# Antibody Fv designs against a pyrimidine nucleoside phosphorylase C-terminal domain-containing protein

The target was a pyrimidine nucleoside phosphorylase C-terminal domain-containing protein from unclassified Ignavibacteria.

Target sequence (residues cited without a prefix): MKRNEYGILVQIKAKFDSTCIETGDAIKKGDPILWAKGTKQLYCMDSKEAQNYFEAKFDEEILSPSQKYY

Starting Fv (heavy chain H: and light chain L:, each numbered sequentially): VH: QVQLVQSGAEVKKPGASVKVSCKASGYTFTTSLFHWVRQAPGQGLEWMGTIFIKSGLINYAQKFQGRVSMTRDTSTSTVYMELSSLRYEDTAVYYCARLIVTRVIVSGKTTYQFQLYWGQGTLVTVSS VL: QSVLTQPASVSGSPGQSITISCTGTSSDVGKYGYVSWYQQHPGKAPKLMIYEVNKRASGVSSRFSGSKSGNTASLTISGLQAEDEADYYCFSLGRAIRLVFGGGTKLTVL

Co-folded model of the target and the binder:
């Protein structure tokens, strides 16, 4: 799992209307968001933190070095 | 052969939901990701969202947030897209598209080949 | 949402060469260096022509070529033929692993 300075990031559905800590954009209940586990820090999926998270997961799950692609 | 086979055409009334399936074969299901893309009559291609198969990680296009749900079933190698609260403008051909990346070593260097495979499309017509 | 910029239309005479541009930001076209081109005739599904910037899909004529310089990809069709009259879309794998599409270019063969 990717970690930021405050904890492990996980994708969840927002349980409440809230605000992205990075961009200030509104988050609606039910939106997919990143949560820094154990904190009140929420990231919308268009945030730089979320974009980095997607790309790290792509590198890990799709681009990982492996003989399964030979 | 990588193949993506989508469920058949559907006719829905405004306000209903539609769930389109996309069954994949010919490559390891969990090491790929799937996009959903649509094309309304006379319009260009429109990205709806992406699902990573191993983790279940999802990224929806903002336009569809709140109305779209993407899921996968690894036991059947199938991805699903459900669009709710249908409107007349949701009439379109819906495509699943699978990104497969292969690692190739050329002259001692790692090179990645990116291949995007498309399903045959599923026409969803929203009419009263 | 990110959008790749294409001219709305281009035209050429049979036998000529034409080039269709596709411009985005470095985050749209830069990180993975991946650009593809699709041809779509009216009423038909899109057909892959070029992938990974400059590789022709199976069965695609050598008259079709692709290139990229900076954040602009180009599709060049040489020896233009009447059947090349179609809509052409570029797309890329952009930031956050999104598909980013161009608005399409209508090619008219005069």

None of these binders was made or assayed, and all structures and binding effects are computed predictions.

1. H:T31K/H:L57I was predicted to be beneficial and became the baseline. In CDR-H2, H:Ile57 kept the leucine's packing against target Tyr53, Phe54 and Lys57 but gave up Gln11. In CDR-H1, H:Lys31 grazed Glu61 and Ile62, as the threonine had, and just reached Ser64. Elsewhere, framework H:Gln65 gained contact with Pro32, and L:Arg98 lost its salt bridge to Asp46. A positive charge near Glu61 or a better-fitting hydrophobic side chain may have helped, but neither edit was tried alone.

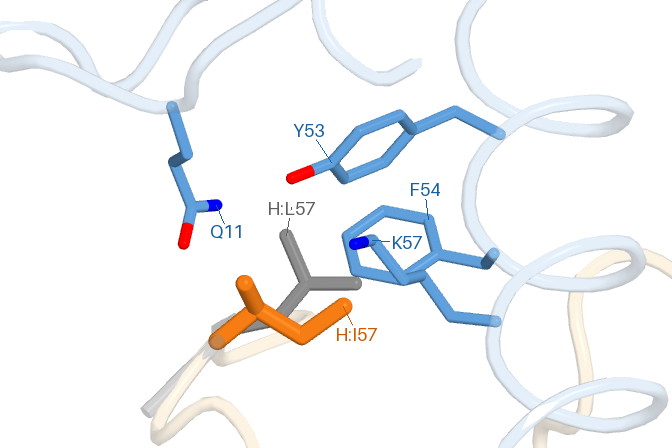
H:L57I is shown with the old side chain in gray, the new one in orange, and target Gln11, Tyr53, Phe54 and Lys57 in blue. The close-ups each come from a single predicted structure, whose polar contacts are dashed; the text goes by what most predictions agree on, which may be fewer bonds.

2. H:L33V/H:F52Y/L:A96E gave a much poorer predicted binder than the baseline. Before the edits, H:Leu33 lay against target Phe58, and H:Phe52 against Phe54, Lys57 and Phe58. L:Ala96 in CDR-L3 touched Gln51 and Phe54 and made a backbone hydrogen bond to Glu55. The design could not be placed reliably, so its contacts are unknown. A hydroxyl among aromatic rings or a carboxylate near Glu55 could each have been costly.

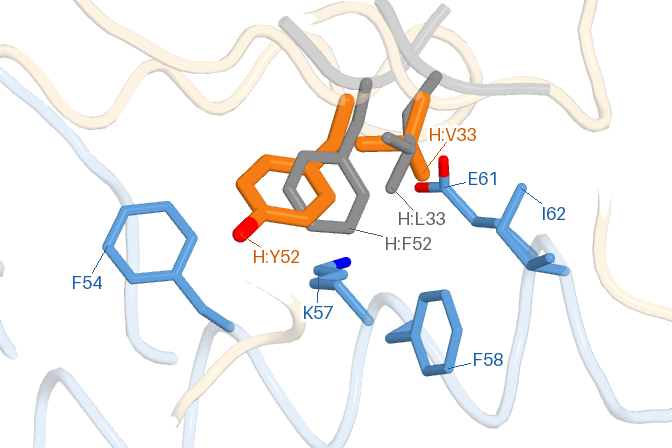
H:F52Y and H:L33V are overlaid on the baseline pose beside target Phe54, Lys57, Phe58 and Ile62.

3. H:N59V/L:R95N/L:I97R was predicted to be strongly deleterious. In the baseline, H:Asn59 met target Phe54, L:Arg95 met Gln51, and L:Ile97 rested on Glu55 and Phe58. No dependable arrangement emerged for the new complex. The edits removed a positive charge near an acidic part of the helix and put another where a hydrocarbon had covered Phe58, both plausible liabilities.

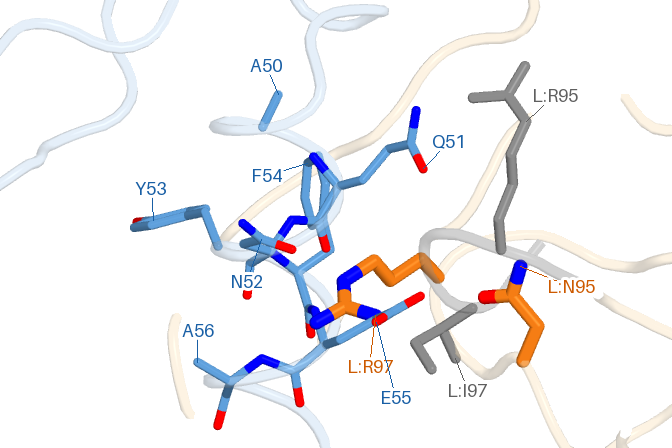
L:I97R and L:R95N are superimposed on the baseline pose near target Gln51, Asn52, Phe54 and Glu55.

4. With H:S32T/L:A96L, the Fv was a poorer predicted binder. H:Thr32, like the serine, only brushed target Ile62. L:Leu96 reached Ala50 and kept Gln51, but lost the alanine's Phe54 contact and backbone hydrogen bond to Glu55. Neighboring L:Ile97 traded Glu55 for Phe54, suggesting that the larger side chain altered how CDR-L3 sat on the helix.

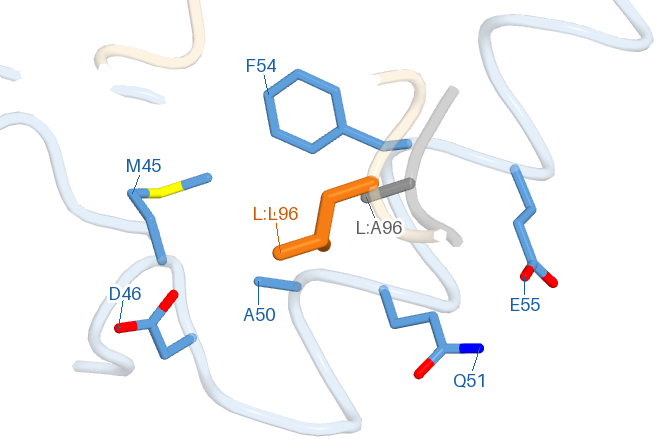
L:A96L is shown with target Ala50, Gln51, Phe54 and Glu55.

5. H:F52V/L:Y32E/L:I97A was predicted to be very harmful. Its position on the target was too uncertain to assign contacts. H:Phe52 and L:Ile97 had both covered target Phe58, and shortening them probably removed useful hydrophobic surface. L:Tyr32 in CDR-L1 had lightly touched Glu55, so a glutamate there may have added repulsion.

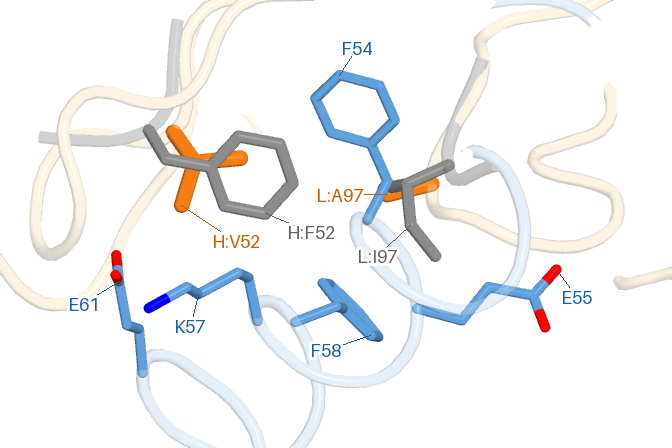
H:F52V and L:I97A are laid over the baseline pose with target Phe54, Glu55, Lys57 and Phe58.

6. H:S32Y/L:Y32P made a far poorer predicted binder. H:Tyr32 had no more than the serine's glancing contact with target Ile62, while L:Pro32 lost the tyrosine's slight contact with Glu55. The Fv shifted, bringing H:Gln62 against Asp46 and L:Arg95 into a salt bridge with Asp59. Meanwhile H:Val101 left Leu63, H:Arg103 left Pro65, and the L:Lys31 salt bridge to Glu55 broke. Added bulk or proline's restricted backbone may have distorted these peripheral loops.

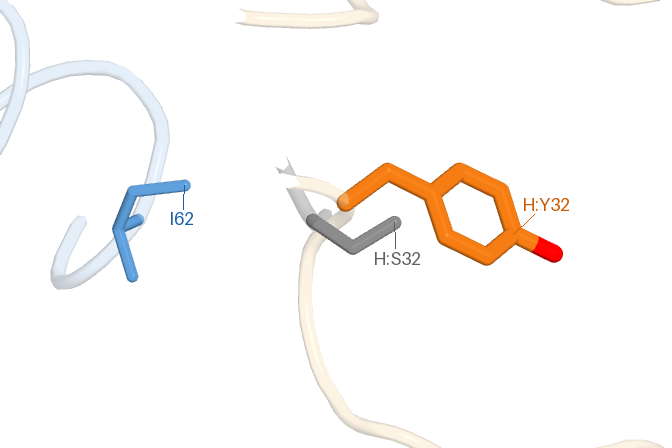
H:S32Y is shown next to target Ile62.

7. The pair H:S55T/L:L93H was predicted to be deleterious. H:Ser55 in CDR-H2 had hydrogen-bonded to target Glu61 through both backbone and side chain. Threonine kept the side-chain bond and added packing, but lost the backbone bond. L:His93 lacked the leucine's faint contact with Phe58. In a shifted pose, H:Ile58 gained packing with Gln11 and Pro32, and L:Ile97 with Phe54. However, H:Phe52 lost Phe54, H:Arg103 lost Pro65, and L:Lys31 lost its salt bridge to Glu55. Either edit could have caused the movement.

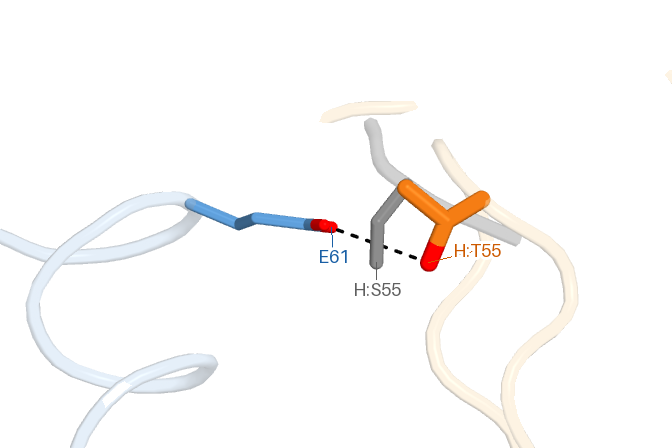
H:S55T is shown beside target Glu61.

8. H:I57F/H:N59S/H:F114L was a much poorer predicted binder. H:Phe57 kept the isoleucine's partners and added target Gln11 and Met45, and H:Ser59 still met Phe54. In CDR-H3, however, H:Leu114 lost the phenylalanine's contact with Phe58. Other heavy-chain residues gained packing with Phe54, Glu61 and Pro32, while H:Lys54 left Glu61 and H:Arg103 left Pro65. The added contacts apparently did not compensate, perhaps because the aromatic pairing with Phe58 mattered more.

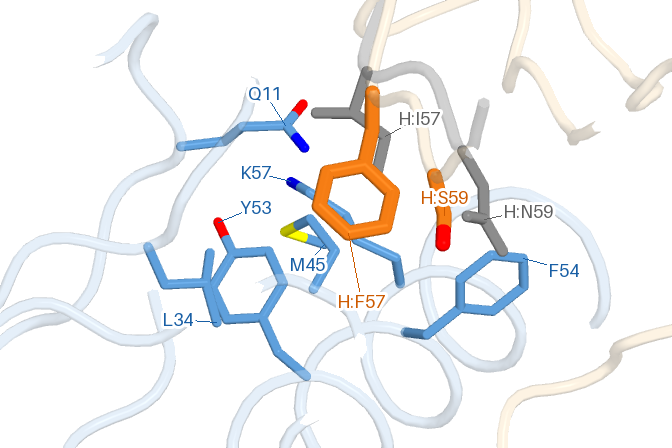
H:I57F and H:N59S are shown among target Gln11, Met45, Tyr53, Phe54 and Lys57.

9. H:F114I/L:R98H was predicted to be severely harmful. No trustworthy model of the complex resulted. L:Arg98 had no stable target partner in the baseline, whereas H:Phe114 lay against Phe58. Together with design 8, this suggested that an aliphatic side chain could not replace that ring, although neither design isolated the change.

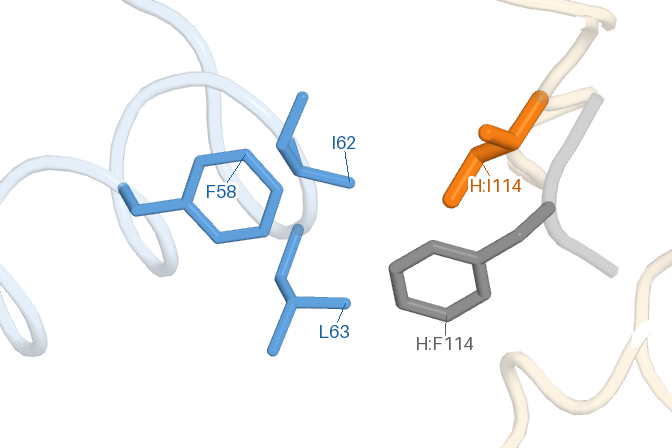
H:F114I is shown with target Phe58, Ile62 and Leu63.

10. H:T28D/H:I58V/L:K31R yielded a better predicted binder, and these edits joined those of design 1 in the baseline. H:Val58 preserved the isoleucine's backbone hydrogen bond to target Gln11 and added packing with Pro32, while H:Ile57 gained Gln11. The smaller residue may have let CDR-H2 settle against the target's strands. L:Arg31 retained the lysine's salt bridge to Glu55, though not its packing there, and H:Asp28, like the threonine, made no lasting contact. The gain could not be assigned to any one edit.

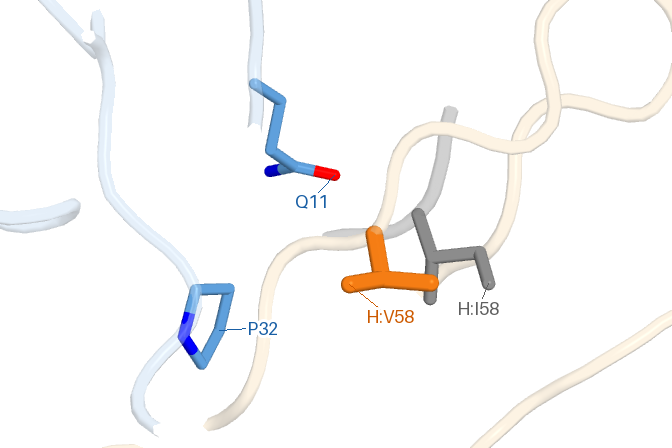
H:I58V is shown beside target Gln11 and Pro32.

11. Against the new baseline, H:V58T/H:V101F/L:A96M was predicted to be harmful. H:Thr58 kept the bond to target Gln11 but lost Pro32. In CDR-H3, H:Val101 had touched Phe58, Ile62 and Leu63, whereas phenylalanine reached only Leu63. L:Met96 extended to Met45, Asp46 and Ala50 but, like leucine before it, forfeited the backbone bond to Glu55. The Fv moved, gaining packing at Ile62 and Glu61 while losing some at Gln11, Pro32 and Pro65. The larger side chains may have been too bulky for the original fit.

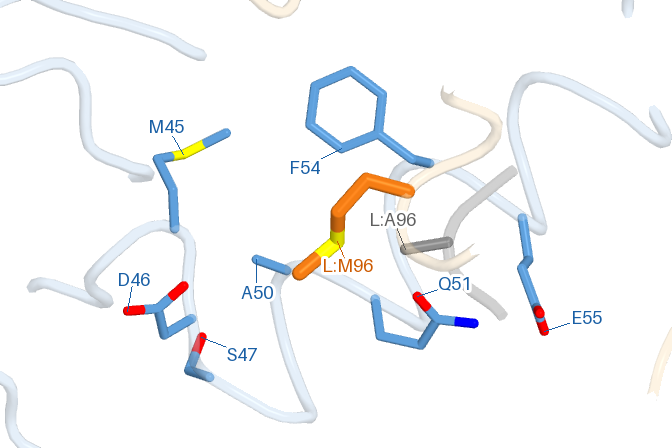
L:A96M is shown with target Met45, Asp46, Ala50, Gln51, Phe54 and Glu55.

12. H:T111R/L:D28E was predicted to be roughly neutral and was not carried forward. Neither the CDR-H3 position nor the CDR-L1 position engaged the target consistently before or after, which probably explains why the longer side chains were tolerated.

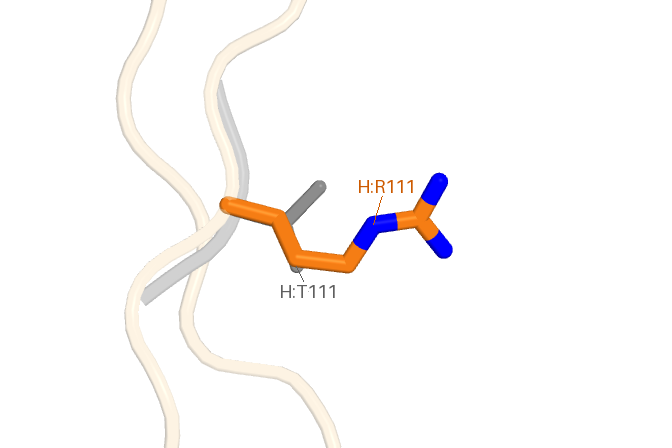
H:T111R is shown with no target residue near enough to draw.

13. H:L33M/L:R95K/L:I97Y produced a far poorer predicted binder. H:Met33 still met target Phe58, and L:Tyr97 still met Glu55 and Phe58. In this baseline, L:Arg95 had hydrogen-bonded to Gln51 and Asn52 and formed a salt bridge with Glu55, but lysine only skimmed Gln51 and Glu55. Charge alone seemed unable to replace arginine's broad, hydrogen-bonding guanidinium group, although the other edits may also have contributed.

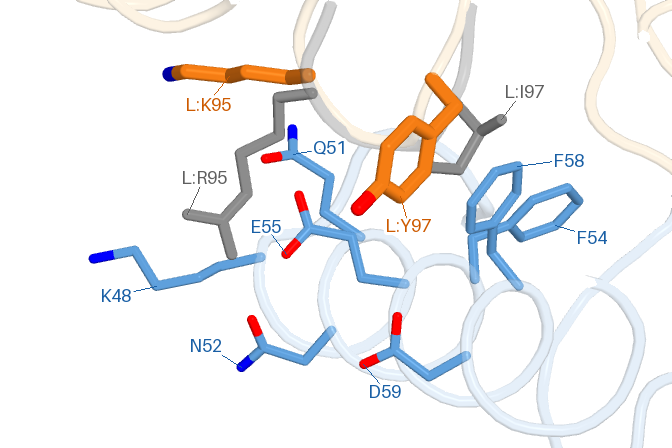
L:I97Y and L:R95K are shown near target Gln51, Asn52, Glu55 and Phe58.

14. H:F52S/H:N59K/L:Y32W was predicted to be highly deleterious. Its placement remained unresolved. Serine removed the ring that had rested on target Lys57 and Phe58, lysine brought a charge to a position facing Phe54, and tryptophan enlarged a residue at the fringe of Glu55. Any of these could have disturbed the fit along the helix.

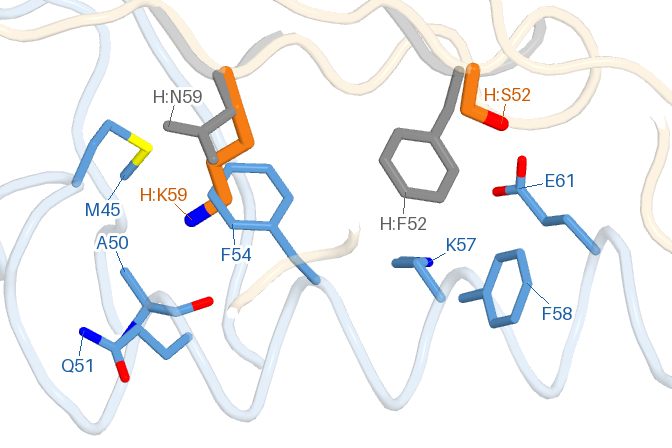
H:F52S and H:N59K are overlaid on the baseline pose with target Phe54, Lys57, Phe58 and Glu61.

15. H:L33V/H:K54I was predicted to be essentially harmless but offered no clear gain, so the baseline stood. H:Val33 kept target Phe58 and added Ile62. H:Ile54 lay against Glu61 as the lysine had, suggesting that this contact did not depend on charge. Tolerance of H:L33V here also pointed toward the other edits as the likelier trouble in design 2.

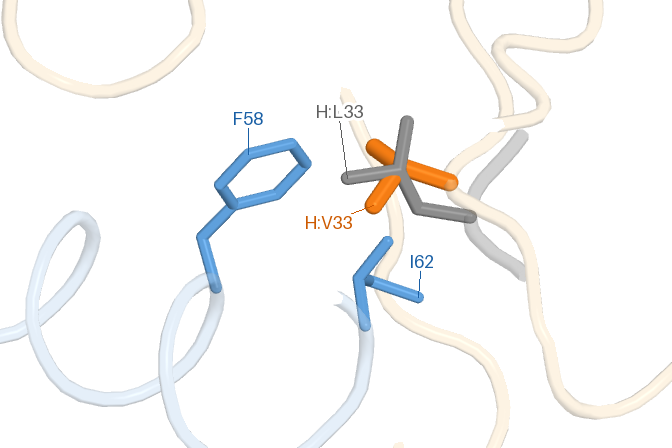
H:L33V is shown beside target Phe58 and Ile62.

Design 10 was the best predicted binder overall, improving on the start with H:T28D/H:T31K/H:L57I/H:I58V/L:K31R, and its interface was modelled with confidence.

Final sequence: VH: QVQLVQSGAEVKKPGASVKVSCKASGYDFTKSLFHWVRQAPGQGLEWMGTIFIKSGIVNYAQKFQGRVSMTRDTSTSTVYMELSSLRYEDTAVYYCARLIVTRVIVSGKTTYQFQLYWGQGTLVTVSS VL: QSVLTQPASVSGSPGQSITISCTGTSSDVGRYGYVSWYQQHPGKAPKLMIYEVNKRASGVSSRFSGSKSGNTASLTISGLQAEDEADYYCFSLGRAIRLVFGGGTKLTVL

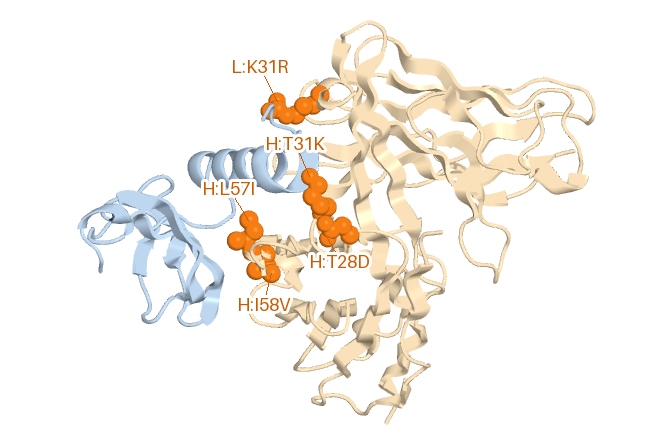
The final complex is shown with the target in pale blue, the binder in pale orange, and side chains that differ from the start as orange spheres.

The predictions favor hydrophobic cover for the target's helical face at Phe54, Phe58, Ile62 and Leu63. That means keeping the rings of H:Phe52 and H:Phe114, supported by aliphatic H:Ile57, H:Leu99, H:Val101 and L:Ile97, with leucine or valine at H:33. Every design that replaced H:Phe52, H:Phe114, L:Ile97 or the Phe54-facing H:Asn59 was a much poorer predicted binder, though each carried other edits too.

Around that patch, the models favor specific polar partners: L:Arg95 for Gln51, Asn52 and Glu55, a positive residue at L:31 for Glu55, and H:Ser55 for Glu61. Small L:Ala96 preserves the backbone bond to Glu55, and H:Val58 combines a backbone bond to Gln11 with packing against Pro32. The predictions argue against putting charges into the aromatic patch, shrinking the rings that cover it, or enlarging L:Ala96 to reach more of the target at the expense of its hydrogen bond.